User: What surface does this nanobody (VHH) cover on its target, a surface-adhesin protein E-like domain-containing protein?

Target: MRVLAIFFLVGIATFSNAAEWVEVSRISDNTREVDKGSIKGDKPVIAFTSRHVVADSGELKVGRNNVKYMVMEQRVDCAKRTIVVLSSEAQREDGTSISKQRLVGQDDNSVVTGSVDDDILKFVCG

Starting nanobody: QVQLVESGGGLVQAGGSLRLSCAASGSTFVIIRFGWYRQAPGKQRELVAAIRLFSNTKYADSVKGRFTLSRDNAKNTVYLQMNSLKPEDTAVYYCNVNSEEKYWGQGTQVTVSS

A model of the two together, with the target as the first chain:
Amino acid sequence: MRVLAIFFLVGIATFSNAAEWVEVSRISDNTREVDKGSIKGDKPVIAFTSRHVVADSGELKVGRNNVKYMVMEQRVDCAKRTIVVLSSEAQREDGTSISKQRLVGQDDNSVVTGSVDDDILKFVCG
Amino acid sequence: QVQLVESGGGLVQAGGSLRLSCAASGSTFVIIRFGWYRQAPGKQRELVAAIRLFSNTKYADSVKGRFTLSRDNAKNTVYLQMNSLKPEDTAVYYCNVNSEEKYWGQGTQVTVSS
């Protein structure tokens, strides 16, 4: 008779929450994407994860590391039309982390019509 | 660990131009925000312009249309082009990185004579 802790299997189901990147803007050859599964909060204040995809190797570096992805946690106010970066992570092409930082004391940035931030706001604010 | 070096200040006549530079070195992260601030004697330090990576640039109302902020990511350097300078623009100009809010340069003096 061997029946010991069988209830452990349910806690693993969260493995399947891969990012759902959607391209929302393009500047030259660089793209900006939003993880649509990350969008949360109640209007007018929406939080989400975005990333900047660097087109040209070596355009953005930390030391000798070429940055491929800048993954950012952001917040937008849909009514005031403002946006802020709360944290950022620089990643290599293989997705491994180069550096990560929390940004404190940031002023919200006004969203200019026709900008990359405007494309993000339209996407997350609906 | 971030070192900031401002340069490009000087004495100019009203209506003239100057180009300020702020070079950052020693960073172990991608700098998200550069800010230019200015302080005249006896006044509070005020934001002049800020540039965020992958975002639009912010300007104080008093400098809009006259000042242009740009960024060279490969050099970790920002440039403030100041045109149509006025005596009211006279101040020490400071560079700051918002990820390292405690890091300020030594400042560069801008003096605009009438």

Advisor: It covers a face of beta strands and adjoining loops, with both nonpolar and polar side chains. All structures here are computed, and every verdict on binding comes from a prediction of the interface rather than a measurement.

Numbering runs sequentially along each chain, not by an antibody scheme. Each round changes the parent, the best design so far. Changed residues belong to the binder, and the residues they touch belong to the target.

User: Take Thr28Asp in CDR1 and Asn98Leu in CDR3. Thr28 grazes target Val62 and Ser99, while Asn98 brushes Leu103, Val104 and Gln106. Is the pair predicted to strengthen or weaken binding?

Advisor: It is predicted to strengthen it, and becomes the parent. Asp28 stays peripheral, but Leu98 rests against target Val104 and Gln106, plausibly giving them a better nonpolar partner. Binder Arg33 also gains a salt bridge to Asp108, and framework Tyr37 a hydrogen bond to Asp107. Neither change is tested alone.

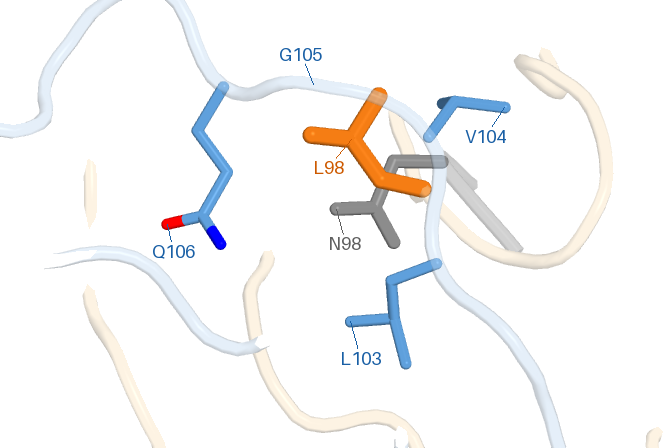
Asn98Leu, with the old side chain gray, the new one orange, and target Leu103 to Gln106 blue. Throughout, dashed lines are the polar contacts of just the one model drawn; the text counts only contacts that most of the models share.

User: In CDR1, Phe29 lies against target Gln101, and Arg33 forms salt bridges with Asp107 and Asp108. What do Phe29Trp and Arg33Asn do to the strength of the complex?

Advisor: They weaken it greatly in the prediction, so the parent stays. No reliable pose emerges. Removing a positive charge beside two aspartates is a likely cost, though the larger ring may also fit poorly.

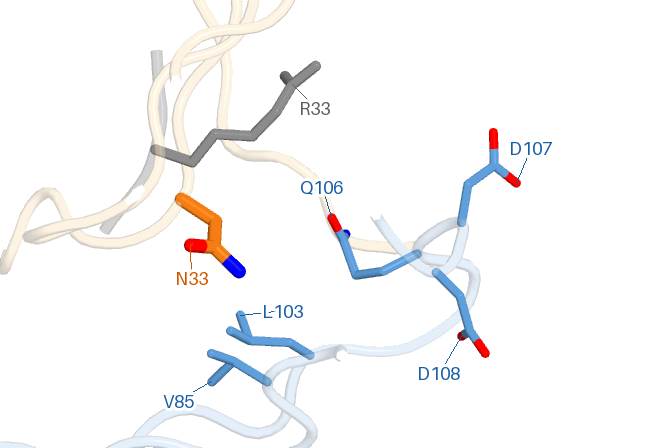
Arg33Asn beside target Asp107 and Asp108.

User: Ile32 in CDR1 contacts target Ser88 and Leu103, and Leu98 contacts Val104 and Gln106. Would Ile32Pro with Leu98Asn lose grip?

Advisor: Yes, its predicted grip loosens. Pro32 keeps only Leu103, and Asn98 trades packing for hydrogen bonds with Gly105 and Gln106. Binder Arg33 and Tyr37 lose the contacts they gained earlier. The new bonds apparently do not repay these losses.

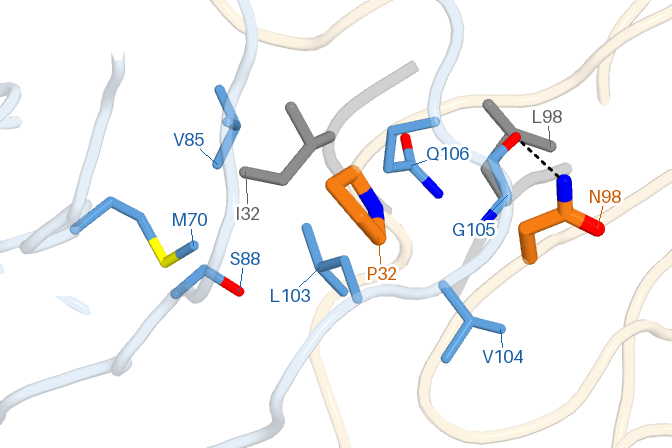
Leu98Asn and Ile32Pro with target Ser88 and Leu103 to Gln106.

User: Ile32Asp replaces that same isoleucine, and Ala50Trp replaces a CDR2 alanine resting on target Asp108. Which word fits the binding: stronger or weaker?

Advisor: Neither; it is predicted to be about equal, and the parent is kept. Both new side chains make only glancing contact, and binder Arg33 and Arg52 lose salt bridges to Asp108. New contacts elsewhere, including binder Leu53 against His52, may compensate.

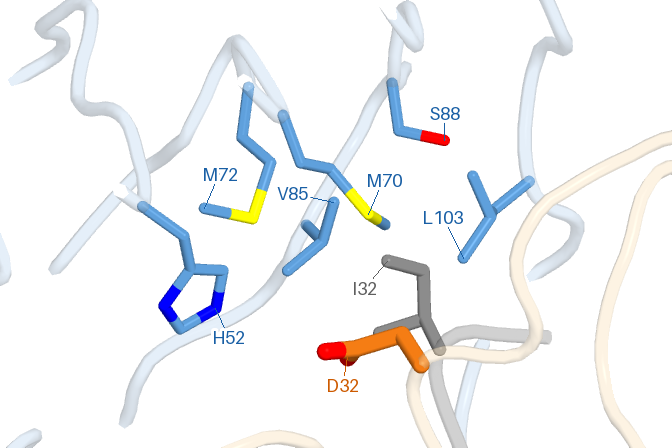
Ile32Asp among target His52, Val85, Ser88 and Leu103.

User: In CDR2, Phe54 touches target His52, Val54, Glu59 and Leu60, while Lys58 hydrogen-bonds to the backbone of Asp108 and Ser110. How does Phe54Tyr with Lys58His compare with the parent in affinity?

Advisor: It is predicted to outperform the parent, and both changes carry forward. Tyr54 sits against target Asn30, His52 and Glu59 and hydrogen-bonds to Glu59, while His58 only leans on Asp108. Binder Arg52 gains bonds to Ile83 and Asn109. A ring bearing a hydroxyl plausibly suits the nearby carboxylate, but the two changes' effects cannot be separated.

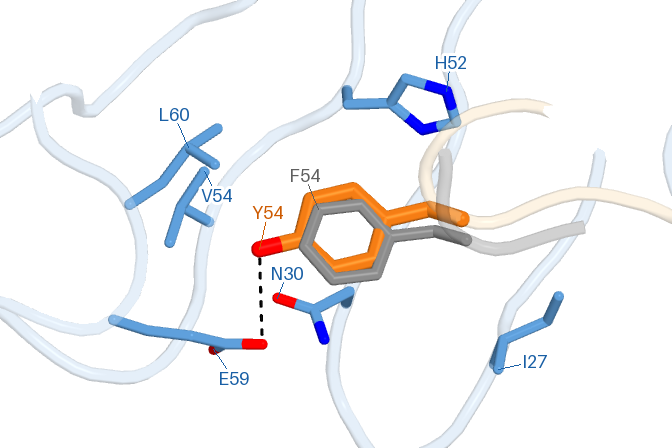
Phe54Tyr near target Asn30, His52 and Glu59.

User: Ile32 still touches target Ser88 and Leu103, and Tyr54 now bonds to Glu59. Are Ile32Pro and Tyr54Phe expected to strengthen or weaken binding?

Advisor: They are expected to weaken it sharply, with no dependable pose. Phenylalanine lacks the hydroxyl, and proline may distort CDR1. Earlier parents tolerate Phe54, so the hydroxyl is probably only part of the story.

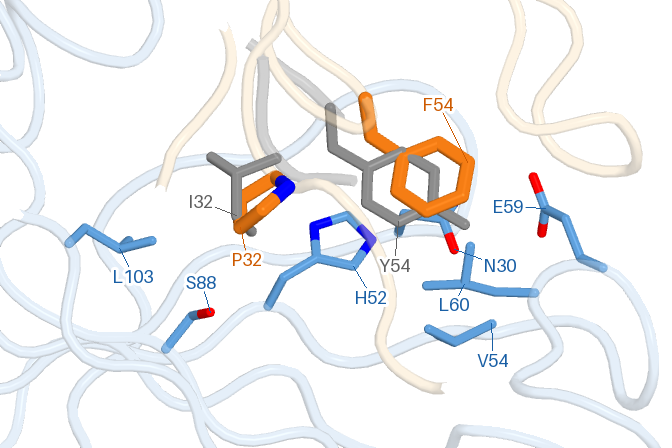
Tyr54Phe and Ile32Pro with target His52, Glu59, Ser88 and Leu103.

User: Tyr54 covers target Asn30, His52 and Glu59, and Leu98 covers Val104 and Gln106. What do Tyr54Pro and Leu98Gln do to the complex?

Advisor: They weaken it, as modelled. Pro54 retains only His52, and Gln98 hydrogen-bonds to the Gly105 backbone in place of packing. Reduced nonpolar contact at either site could be responsible.

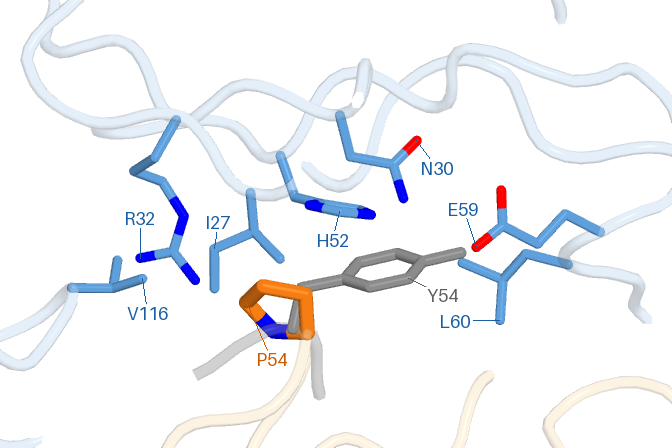
Tyr54Pro near target Asn30, His52 and Glu59.

User: Leu53 in CDR2 nestles against target Leu60 and Met70. Glu100 in CDR3 lies along Arg102, pairing backbone to backbone. Would Leu53Met with Glu100Tyr lose grip?

Advisor: Yes, the predicted grip loosens drastically, and the binder cannot be placed with confidence. Glutamate's negative charge may suit the neighbouring arginine, or branched leucine may fill its patch better than flexible methionine.

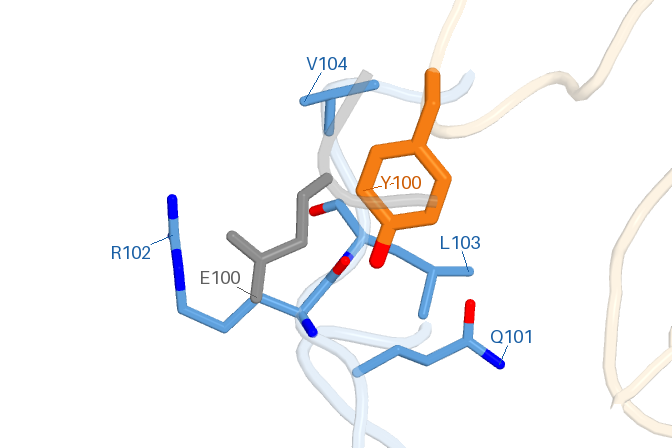
Glu100Tyr laid onto the parent's pose, beside target Gln101 to Val104.

User: Ser55 in CDR2 hydrogen-bonds to target Asp117, and Ser99 in CDR3 bonds to Gln101 and the Val104 backbone. Pick the word for Ser55Asn with Ser99Leu: stronger or weaker?

Advisor: Weaker, by a large predicted margin. Asn55 keeps the Asp117 bond and adds contact with Val116. Leu99 keeps the backbone pairing but loses Gln101, which suggests, without proving, that a small polar side chain matters there.

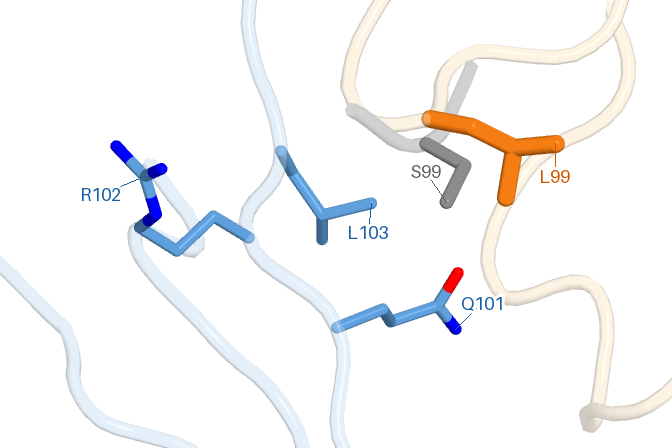
Ser99Leu beside target Gln101, Arg102 and Leu103.

User: Asp28 only skims the target. Arg52 in CDR2 forms salt bridges with target Asp108 and Asp117, and hydrogen bonds with Gln106, Asn109 and the backbones of Ile83 and Asp108. How does Asp28Ser with Arg52Lys compare with the parent?

Advisor: Its predicted affinity falls far short, and no trustworthy pose results. Lysine keeps the charge but lacks arginine's flat guanidinium group, which donates hydrogen bonds in several directions. That seems a likelier cause than the peripheral change.

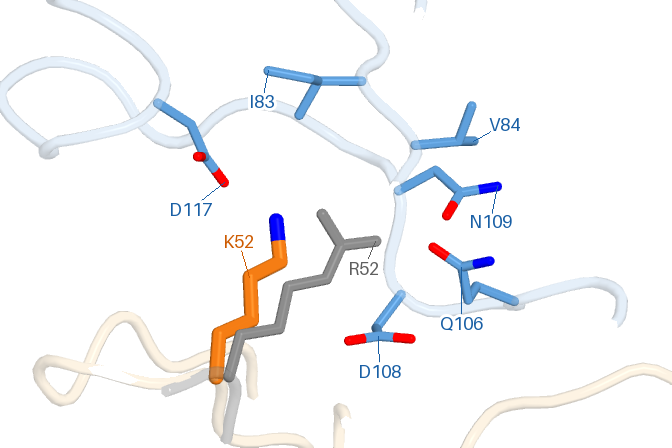
Arg52Lys laid onto the parent's pose, among target Ile83, Gln106, Asp108, Asn109 and Asp117.

User: Tyr54Ser removes the ring touching target His52 and Glu59, and Glu100Arg reverses the charge beside Arg102. Is this predicted to strengthen or weaken binding?

Advisor: It is predicted to weaken it severely, leaving the pose uncertain. Serine is probably too short to replace tyrosine despite its hydroxyl, and the two arginines may repel each other.

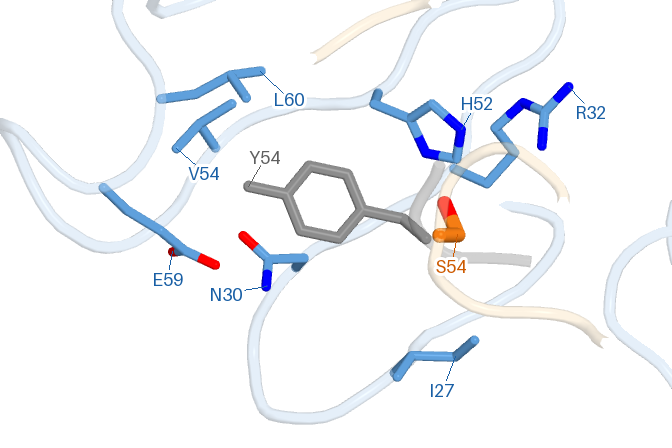
Tyr54Ser laid onto the parent's pose, near target Asn30, His52 and Glu59.

User: Arg52 holds its network around target Asp108, and Tyr54 its bond to Glu59. What do Arg52Phe and Tyr54Pro do to the strength of the complex?

Advisor: They lower its computed strength. Phe52 hardly reaches Gln106 and Asp108, while Pro54 touches Ile27 and His52. Neither side chain can donate a hydrogen bond, a likely drawback beside these acidic partners.

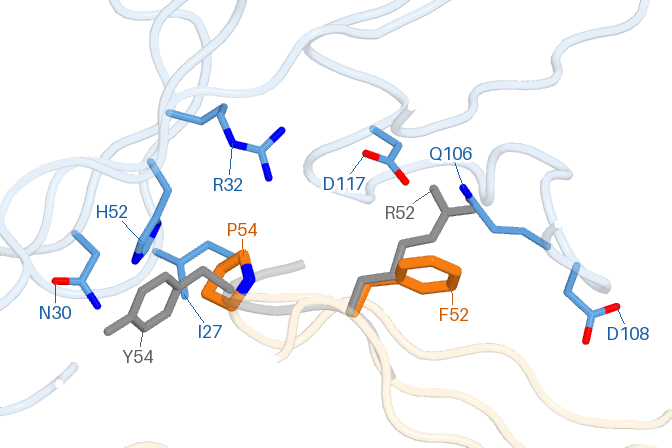
Tyr54Pro and Arg52Phe with target Ile27, His52, Gln106 and Asp108.

User: Starting from those same contacts, would Arg52Leu with Tyr54Phe lose grip?

Advisor: Yes, a great deal of it in the prediction. Leu52 makes only faint contact, and Phe54 settles against target His52, Leu60 and Met70. Framework Tyr37 and Leu47 also lose their packing with Asp107. The missing arginine network probably matters, though the contacts do not explain why this drop exceeds the previous one.

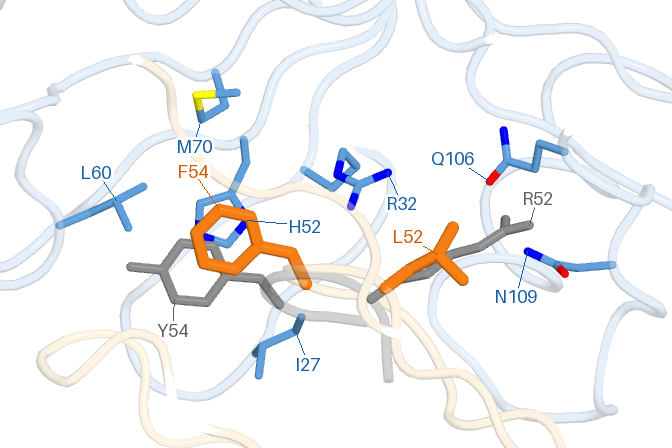
Tyr54Phe and Arg52Leu with target His52, Leu60, Met70, Gln106 and Asn109.

User: Ala50 rests on target Asp108, and Ser55 bonds to Asp117. Is binding with Ala50Gly and Ser55Val stronger or weaker?

Advisor: Much weaker, as predicted, with no settled pose to inspect. Valine cannot offer the aspartate a hydroxyl, and glycine removes a methyl group and may make the backbone too flexible.

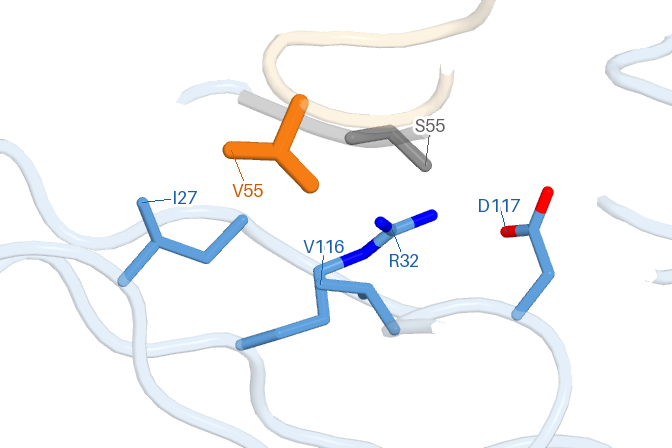
Ser55Val laid onto the parent's pose, near target Val116 and Asp117.

User: Arg52 bridges target Asp108 and Asp117, while Ser99 bonds to Gln101 and Val104. How does Arg52Asn with Ser99Asn compare with the parent?

Advisor: It falls far below in predicted affinity. Asn52 just grazes Asp117, and Asn99 loses both of the serine's bonds. Binder Tyr54 gains contacts with Arg32 and Val116, apparently too little to compensate. Polarity seems insufficient without suitable reach and shape.

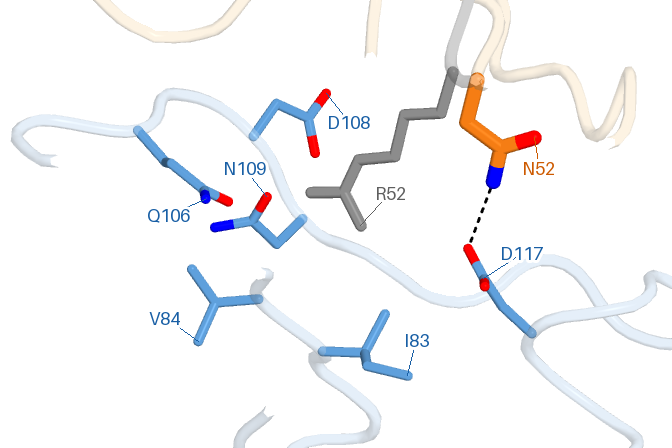
Arg52Asn among target Gln106, Asp108, Asn109 and Asp117.

User: Phe29 leans on target Gln101, and Tyr54 on Asn30, His52 and Glu59. Are Phe29Leu and Tyr54Arg predicted to strengthen or weaken binding?

Advisor: They are predicted to weaken it greatly, and no credible pose appears. Both aromatic rings are gone, so lost flat packing surfaces may outweigh any attraction between arginine and Glu59.

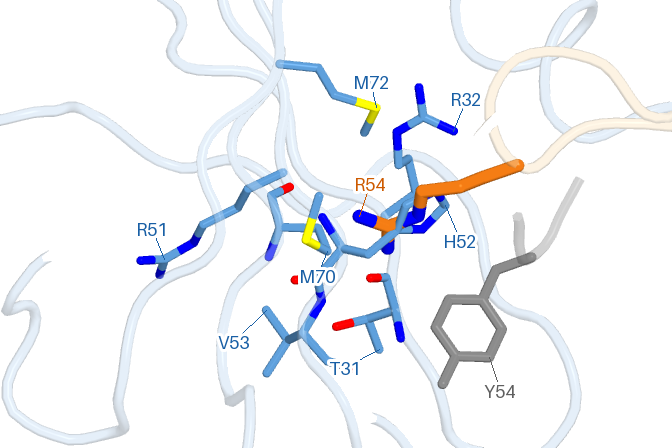
Tyr54Arg laid onto the parent's pose, near target Arg32, Arg51, His52 and Met70.

User: In CDR2, Thr57 has no lasting target contact, and His58 lies against Asp108. What do Thr57Pro and His58Lys do to the complex?

Advisor: They strengthen it in the prediction, and both are kept. The restored Lys58 hydrogen-bonds to the backbones of target Asp108 and Ser110 and forms a salt bridge with Asp117, which binder Arg52 gives up. Pro57 makes no steady contact. Lysine's reach and charge plausibly suit this acidic site, and proline may stiffen the loop, but neither effect is isolated.

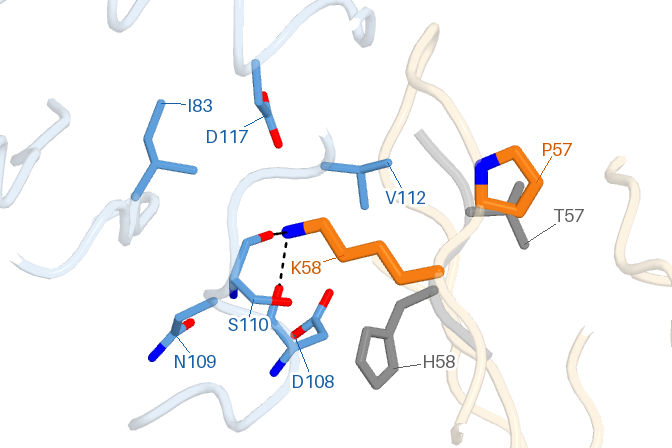
His58Lys and Thr57Pro near target Asp108, Ser110 and Asp117.

User: Which design comes out best overall?

Advisor: The one carrying Thr28Asp, Phe54Tyr, Thr57Pro and Asn98Leu, with position 58 back at its original lysine. It is predicted to bind far better than the start.

Its sequence: QVQLVESGGGLVQAGGSLRLSCAASGSDFVIIRFGWYRQAPGKQRELVAAIRLYSNPKYADSVKGRFTLSRDNAKNTVYLQMNSLKPEDTAVYYCNVLSEEKYWGQGTQVTVSS

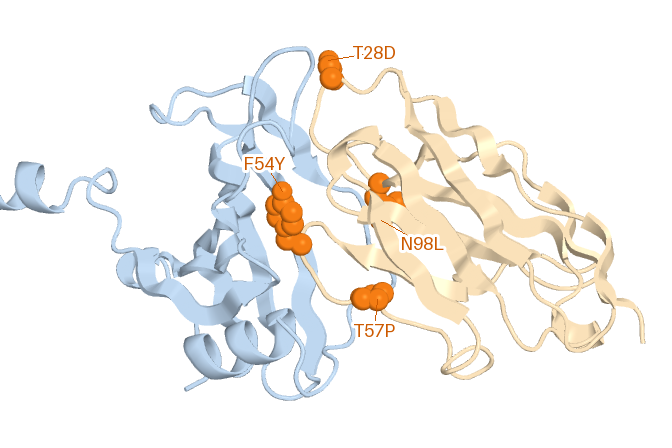
The final complex, with the target pale blue, the binder pale orange, and side chains that differ from the start as orange spheres.

User: What does this target want from a binder?

Advisor: The predictions favor long, positive side chains facing target Asp107, Asp108 and Asp117. Binder Arg33, Arg52 and Lys58 supply them, supported by framework Tyr37 and Leu47 and a hydrogen-bond donor at 55.

They also favor binder Tyr54 beside target His52 and Glu59, and nonpolar Val30 and Leu53 over target Leu60 and Met70. Along target Gln101 to Gln106, they favor packing from binder Phe29 and Leu98, with small, polar Ser99 and acidic Glu100 pairing with the backbone. Binder position 32 seems more forgiving, accepting aspartate alongside Ala50Trp.

Because the changes come in pairs, individual preferences remain inferences. Still, the predictions argue against replacing binder Arg52, even with lysine, removing the ring at 54, or putting proline at 32, a larger side chain at 99 or a positive charge at 100.